# Shaping a minibinder against a bacterial response regulator domain

The target is a response regulatory domain-containing protein from an Omnitrophica bacterium, and the sequence here may be just one domain of it. The binding site spans helix, strand and loop, mixing aromatic and aliphatic side chains with charged ones.

Target sequence: MPYIILLMEDDDVLRRYLAKLLRGDGFEVIEAPTIKTAVESVQEQKIDIVVADLKMPDDTAIGFMNKISDLRLHIPVIIMTAYGDWETYLEALDLGVCAYLNKPIEYSDLKEKIKIGLLKNKH

Starting design, a 76-residue minibinder: LPPAALVELYTQGFDAYMRAIAQAEAERDVKKMERILGGFKRLYRYADALPAAAPLARQIKAEIKRVKGSIKRNRN

Predicted complex (target, then binder):
Amino acid sequence: MPYIILLMEDDDVLRRYLAKLLRGDGFEVIEAPTIKTAVESVQEQKIDIVVADLKMPDDTAIGFMNKISDLRLHIPVIIMTAYGDWETYLEALDLGVCAYLNKPIEYSDLKEKIKIGLLKNKH
Amino acid sequence: LPPAALVELYTQGFDAYMRAIAQAEAERDVKKMERILGGFKRLYRYADALPAAAPLARQIKAEIKRVKGSIKRNRN
């Protein structure tokens, strides 16, 4: 069975671009343009890894990580950001983020971080 | 995470804190410097707990000492 990636990105162009590349590499991709949609997705099906933009229209990726922690879900999370905010970095670290990527995203870097994050999911 | 991935993650944090403290010092914003110092101390705990990050932990510890002195000078 293919690994399932939850892709949290509100920029439709970037989200569709990344989803296309990930699907081309054999991943199943669930697209979430909002935190609300992302939270619904993790409750509806098993997600192997999350790739999340830090800033979303309705909350942050940090808010999302807190919500899935409250649900007792232990899903690896990669954060993408245009801003190197030192306070947000520390919160992500405390919550156990797998990687913190600065935009603009190089796809090869994202793919490598996904592979590393998925190693934790091997039985 | 593999130790090398954790070192990379902690190094990204250190670089972000270094940029933040440089700006706070230029502004002479002591309250912001104190908050950033707290961040350095928290990052140190992560790096200190990981043997592969020992060189980084030493850098963070040195910066903690430097920032404490900088705060003291800016309060006069």

In the starting model, the binder's first two helices lay across the target's Trp86, Tyr89, Leu90 and Leu93, with salt bridges to its Glu87, Asp94 and Lys113. Each trial applied a pair of swaps to the parent, meaning the best design so far. All structures, and all judgments of whether binding rose, fell or held, were computed rather than measured.

## Contacts along the two helices

Swapping in Tyr10His + Arg35Ser, the first trial, left a weaker predicted binder. The parent's Tyr10 had rested on the target's Leu93, and its Arg35 had formed a salt bridge with Glu87. The variant could not be placed reliably, so its contacts are unknown, but histidine offers less hydrophobic surface and serine has no charge to pair. The starting design remained the parent.

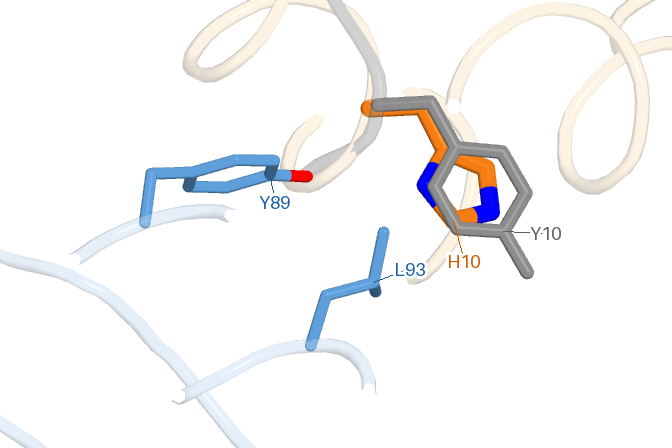
Tyr10His beside target Tyr89 and Leu93, with the old side chain gray, the new one orange and target residues blue. Dashes in these pictures mark polar contacts in a single prediction; the discussion ignores those that don't recur across predictions.

With Pro2Ala + Gln12Glu in trial 2, the modelled interaction was undermined. Binder Pro2 had touched the target's Ile116, while Gln12 had hydrogen-bonded to the backbone of Tyr100. No dependable pose emerged. Glutamate lacks glutamine's hydrogen-bond donor, which may have mattered, as may the smaller side chain at position 2.

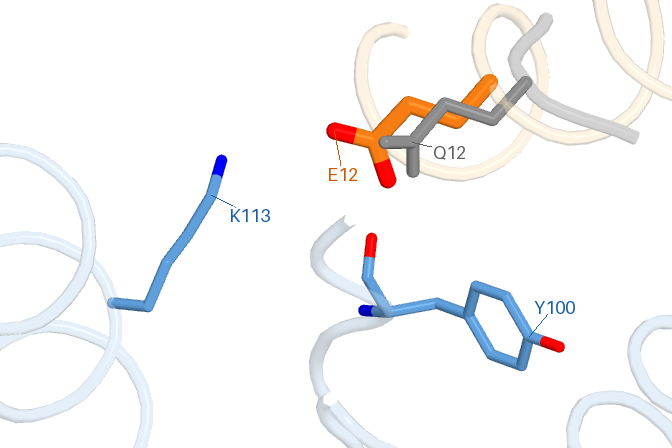
Gln12Glu with target Tyr100 and Lys113.

For trial 3, Leu1Arg + Tyr46Ser, the predicted binding outlook was strongly negative. Leu1, at the binder's tip, had lain against the target's Cys98, and Tyr46 had both covered Leu93 and hydrogen-bonded to Asp94. The variant's placement was uncertain. Serine is probably too short for either of the tyrosine's roles, though the new arginine could share the blame.

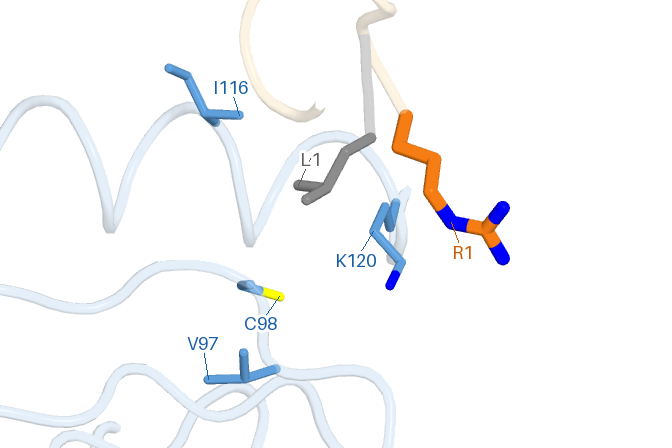
Leu1Arg overlaid on the parent's pose, with target Val97, Cys98, Ile116 and Lys120.

## Around the target's Trp86

In silico, trial 4's Ala20Leu + Arg35Ile lowered affinity sharply. The binder's small Ala20 had sat against the target's Trp86, where leucine might crowd the ring, and isoleucine could not reproduce Arg35's salt bridge to Glu87. Without a trustworthy pose, both explanations remain inferences.

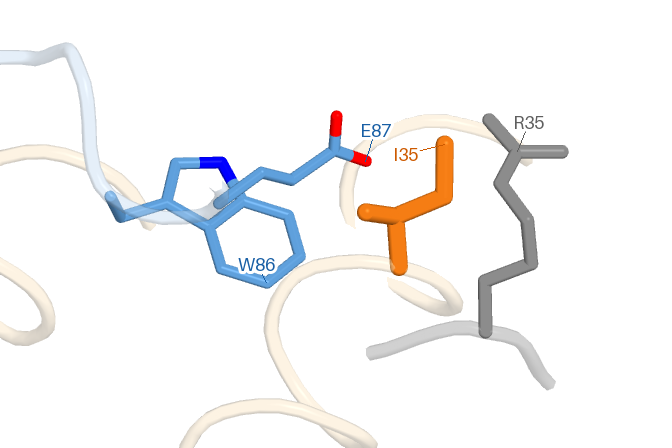
Arg35Ile with target Trp86 and Glu87.

In trial 5, Ala16Ile + Ile36Tyr greatly helped predicted binding. Binder Ala16 had only grazed the target's Trp86, whereas isoleucine nestled against Asp85, Trp86, Tyr89 and Tyr100. On the second helix, Tyr36 kept the old contact with Trp86, added a backbone hydrogen bond to it and reached Glu87.

The binder's Phe40 and Leu43 also closed onto Trp86, and Arg35 settled against Glu87, while Ala20 eased off Trp86 and Leu9 stopped packing against Tyr89. The larger side chains seem to have filled spare room around the tryptophan, though the credit cannot be divided. This variant became the parent.

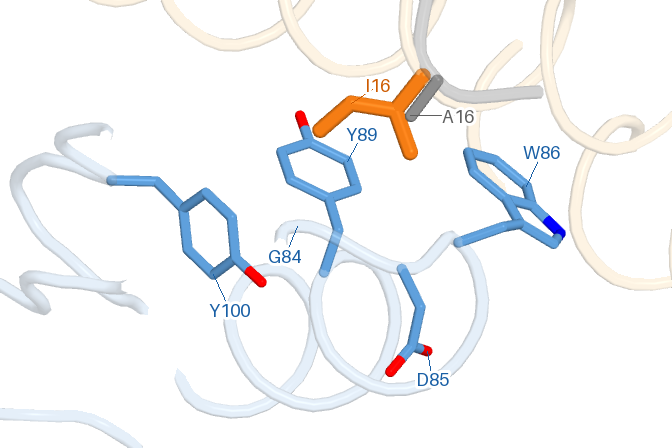
Ala16Ile among target Gly84, Asp85, Trp86, Tyr89 and Tyr100.

Swapping in Glu8Gly + Phe40Gln for trial 6 gave about the same predicted binding. Glycine gave up the salt bridge to the target's Lys113, and glutamine only brushed Trp86 where phenylalanine had packed. Neither contact appeared essential, but with no gain the parent stayed.

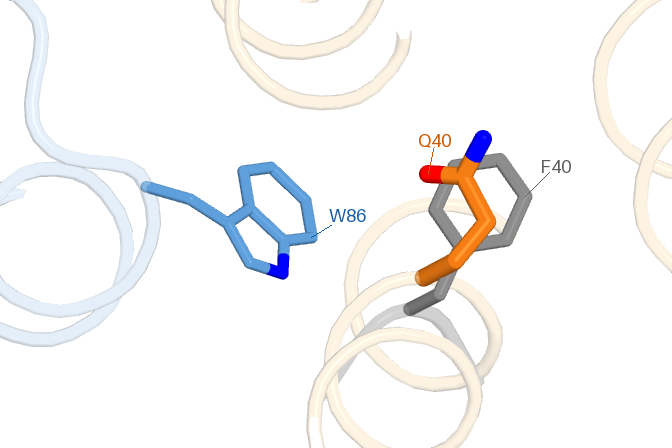
Phe40Gln next to target Trp86.

After Glu8Lys + Ala20Asp in trial 7, the computed interaction was essentially undisturbed. Lys8 put a positive charge near the target's Lys113, replacing attraction with likely repulsion. Meanwhile Asp20 pressed against Trp86 and hydrogen-bonded to its backbone, and binder Arg19 bonded to the backbone of Gly84. These gains may have offset a loss, or position 8 may simply matter little. Neither swap was kept.

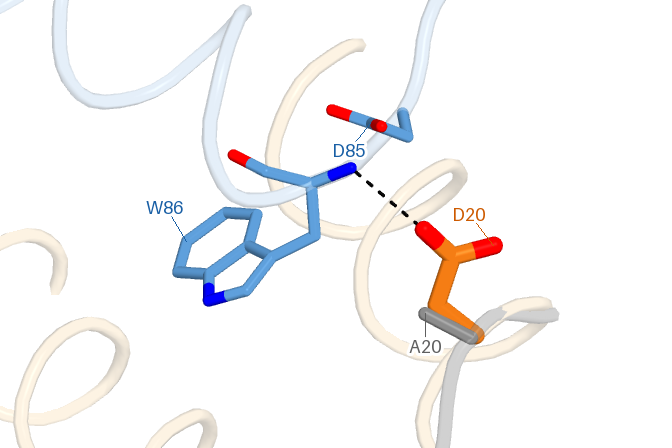
Ala20Asp with target Asp85 and Trp86.

In trial 8, Ile16Met + Tyr36Ile was predicted to weaken binding. Methionine reached the target's Gly84 but lost Trp86, and restoring Ile36 removed the backbone hydrogen bond and the Glu87 contact. Binder Phe40 and Leu43 also left Trp86, although Ala20 and Arg35 moved onto it. The parent's isoleucine and tyrosine apparently enclosed the ring better.

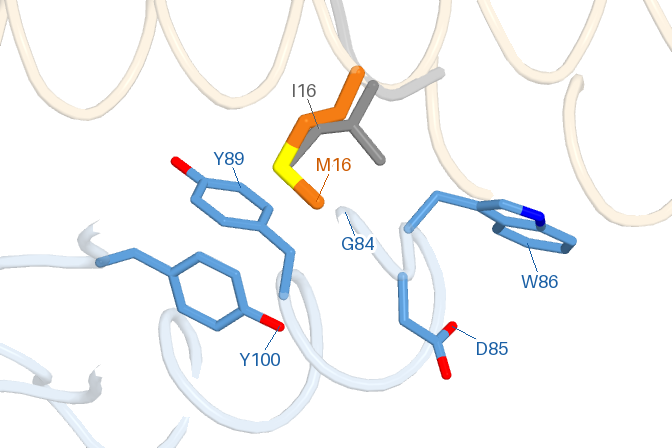
Ile16Met among target Gly84, Asp85, Trp86, Tyr89 and Tyr100.

## The Tyr89 face and the binder's tip

Trial 9 brought Gly13Glu + Arg42Leu, which in silico cut affinity steeply. Binder Gly13 had lain just within reach of the target's Trp86 and Tyr89, perhaps with no room for a side chain. Arg42 had leaned on Leu90 and formed a salt bridge with Asp94, which leucine cannot do. The model found no convincing arrangement for the variant.

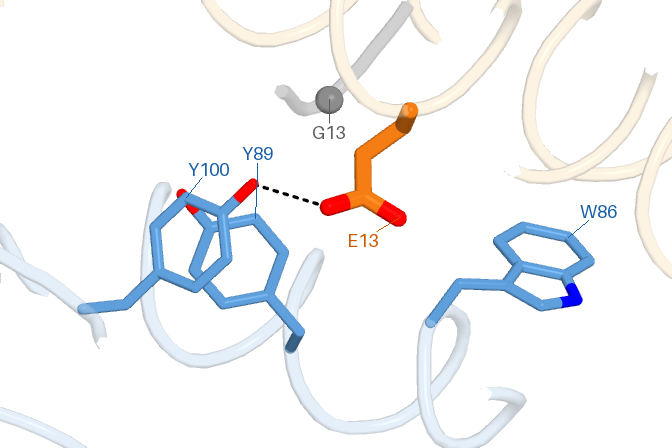
Gly13Glu with target Trp86, Tyr89 and Tyr100.

In trial 10, Leu1Phe + Gly13Asn badly hindered predicted binding. Again the pose was unresolved. A bulky ring replaced the leucine that had touched the target's Cys98, and even a neutral side chain at binder position 13 may have collided with Trp86 or Tyr89.

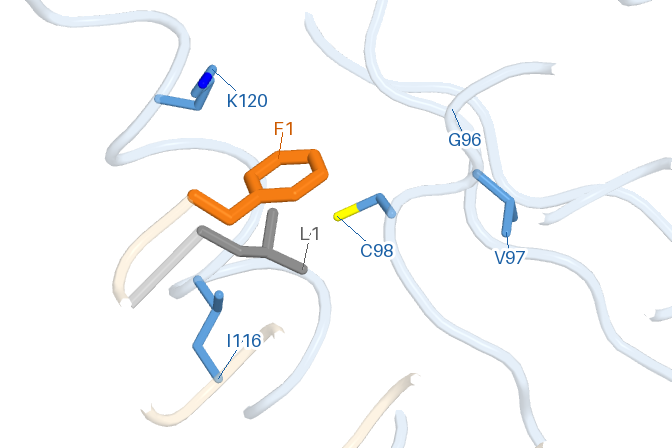
Leu1Phe with target Gly96, Val97, Cys98, Ile116 and Lys120.

Trial 11 swapped in Leu1Asn + Tyr46Lys and left a binder predicted to be about as good. Asn1 made no lasting contact with the target. Lys46 lost the hydrogen bond to Asp94 but still lay on Leu93, presumably through its long hydrocarbon stem, which the earlier serine lacked. The Cys98 contact and that hydrogen bond both looked dispensable, and the parent was retained.

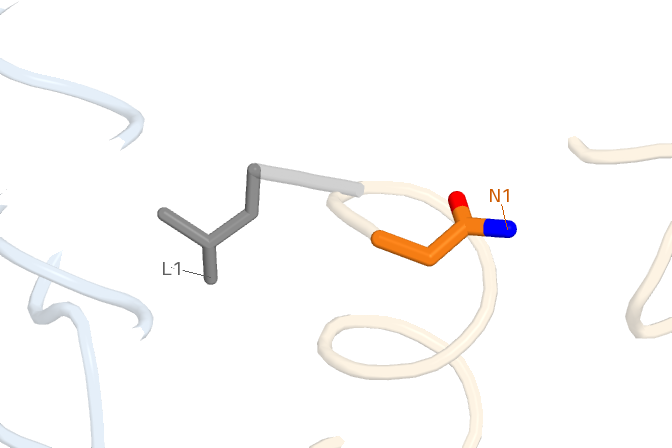
Leu1Asn, with the parent overlaid on the new pose and no target residue near enough to draw.

With Leu9Phe + Gly13Val in trial 12, the modelled interaction was severely undermined. Binder Leu9 had fitted against the target's Leu93 and Val97 and made a backbone hydrogen bond to Tyr89. No reliable pose was found. Both swaps added bulk on the same helix face, plausibly holding it away from the target.

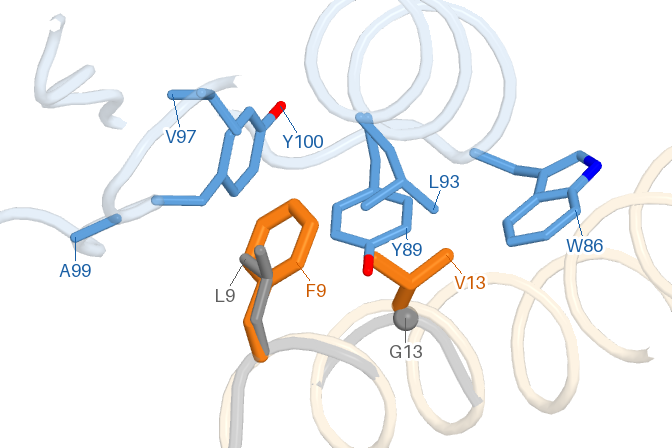
Leu9Phe + Gly13Val overlaid on the parent's pose, with target Trp86, Tyr89, Leu93, Val97, Ala99 and Tyr100.

Leu9Arg + Ala20Met, trial 13, had a very poor predicted binding outlook. Arginine brought a charge to the spot facing the target's hydrophobic Leu93 and Val97, while methionine, like leucine before it, added bulk near Trp86. Either might explain why the variant could not be confidently placed.

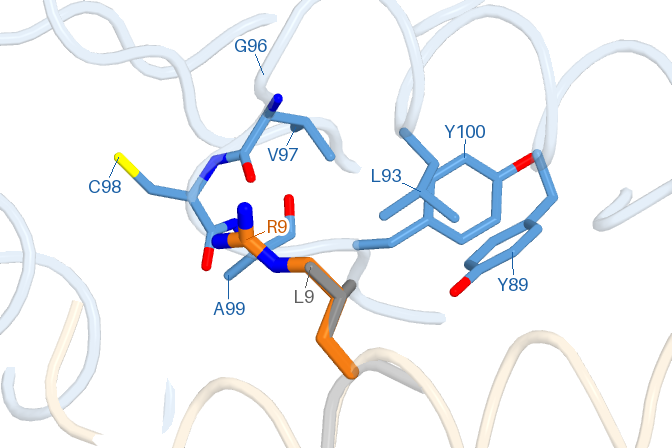
Leu9Arg overlaid on the parent's pose, with target Tyr89, Leu93, Gly96, Val97, Cys98, Ala99 and Tyr100.

## The aromatic cluster and its rim

In silico, trial 14's Ala5Gly + Ile16Val lowered affinity. Glycine lost alanine's faint touch on the target's Ile116 and may have loosened the helix. Valine, one carbon shorter than isoleucine, contacted Gly84, Asp85 and Trp86 but no longer Tyr89 or Tyr100. Binder Leu9 picked up Ala99, apparently too little to compensate.

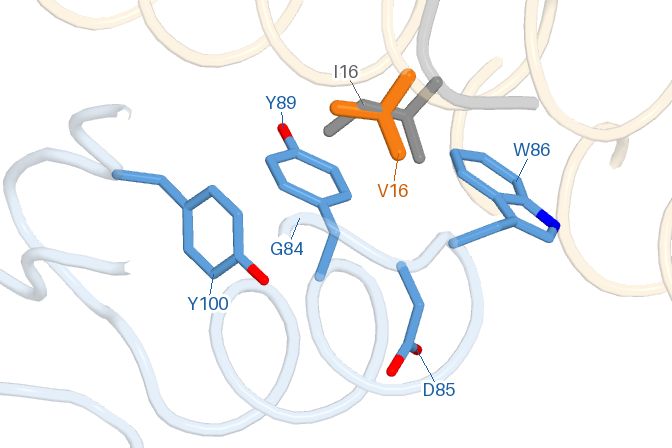
Ile16Val among target Gly84, Asp85, Trp86, Tyr89 and Tyr100.

For trial 15, Tyr10Glu + Arg35Lys hindered predicted binding heavily. Lys35 preserved the salt bridge to the target's Glu87 and also touched Trp86, but Glu10 abandoned Leu93 and merely skimmed Tyr89. Binder Tyr36 lost its backbone hydrogen bond, while Leu9 gained Ala99. Losing the aromatic cover on Leu93 is a plausible cause, though it was never tested alone.

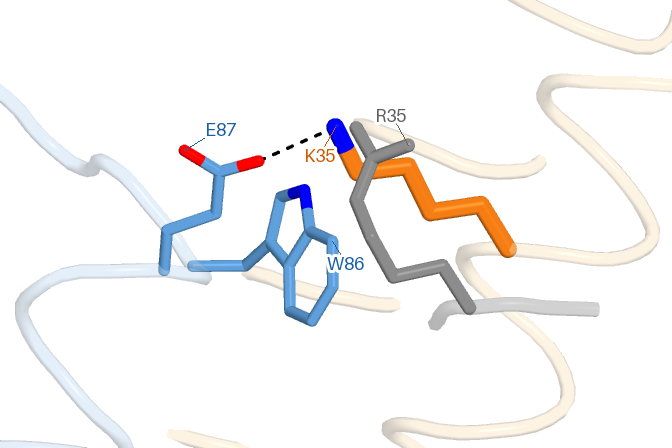
Arg35Lys with target Trp86 and Glu87.

Swapping in Leu1Ser + Ala20Ser in trial 16 produced a stronger predicted binder. Ser1 left the target's Cys98 and only grazed Ile116, against which binder Ala5 now packed. Ser20 touched Trp86 as lightly as alanine had. These modest changes do not clearly explain the gain, though a smaller tip may have let the helix settle closer. Both serines were carried into the new parent.

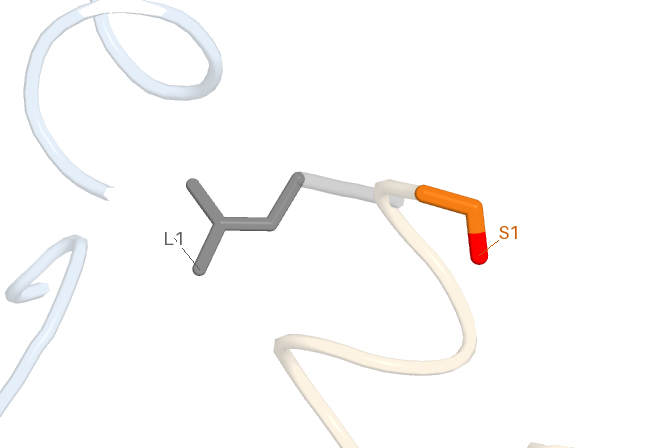
Leu1Ser, with the previous parent overlaid on the new pose and no target residue near enough to draw.

Due to Tyr36Gly + Leu43Ile, the computed interaction in trial 17 was greatly weakened. Glycine scarcely met the target's Trp86, and Ile43 shifted from Trp86 to Tyr89. Binder Phe40 also came off the tryptophan, and Arg35 stopped packing on Glu87. New Trp86 contacts from Ser20 and Tyr17, the latter a hydrogen bond to its backbone, seemingly could not replace the second helix's grip.

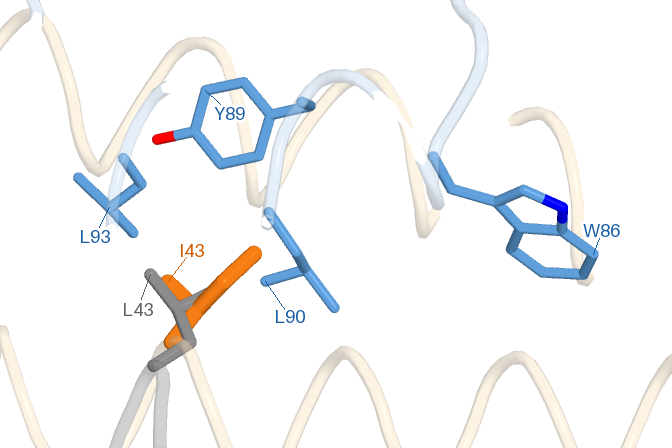
Leu43Ile with target Trp86, Tyr89, Leu90 and Leu93.

For Ile16Phe + Phe40Tyr, trial 18, the predicted binding outlook was markedly worse. Phe16 kept all of isoleucine's partners and added the target's Gly84, and Tyr40 still lay on Trp86. However, binder Tyr36 lost its backbone hydrogen bond and Arg35 its packing against Glu87. The bigger side chains may have pushed their neighbors out of place: touching more of the target does not ensure a better fit.

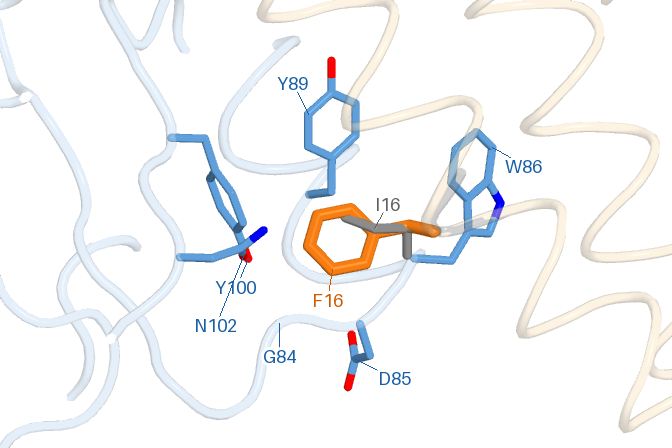
Ile16Phe among target Gly84, Asp85, Trp86, Tyr89, Tyr100 and Asn102.

In trial 19, Ala5Leu + Arg42Asn reduced affinity in silico. Leu5 extended alanine's Ile116 contact to the target's Cys98 and Lys113, but Asn42 held neither Leu90 nor Asp94. Losing the arginine's reach and charge probably outweighed any benefit from the leucine, and the parent stood.

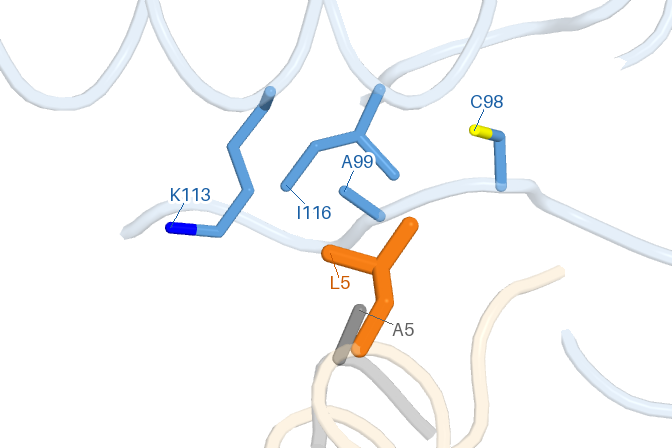
Ala5Leu with target Cys98, Ala99, Lys113 and Ile116.

## What this target wants

The best design came from trial 16 and carried Leu1Ser + Ala16Ile + Ala20Ser + Ile36Tyr. Its predicted binding was far better than the starting design's, with a confidently modelled interface.

Best design: SPPAALVELYTQGFDIYMRSIAQAEAERDVKKMERYLGGFKRLYRYADALPAAAPLARQIKAEIKRVKGSIKRNRN

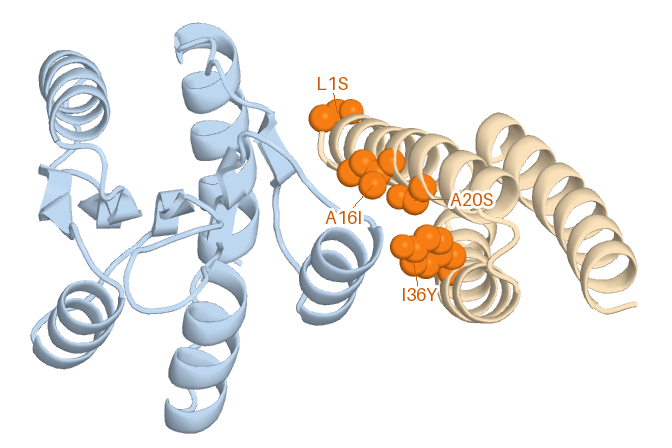
The final complex, with the target pale blue, the binder pale orange and side chains that differ from the start as orange spheres.

The predictions favor a close-fitting enclosure for the target's Trp86, built from the binder's Ile16, Tyr17, Tyr36, Phe40 and Leu43. Isoleucine at 16 with tyrosine at 36 was the best combination tried, while position 40 tolerated glutamine. Along the target's Leu93 and Val97, they favor leucine at binder position 9, tyrosine at 10 and a long side chain at 46, with glycine at 13 beside Tyr89.

Among the polar contacts, the models favor keeping the binder's Arg35 and Arg42 opposite the target's Glu87 and Asp94, and Gln12 against the Tyr100 backbone. The salt bridge from binder Glu8 looked optional. Positions 1 and 20 did best with small polar side chains.

Because the swaps came in pairs, each preference is an inference. Taken together, the predictions argue against any side chain at binder position 13, extra bulk or charge at 9, large side chains at 1 and 20, and removing the tyrosines at 10 and 36.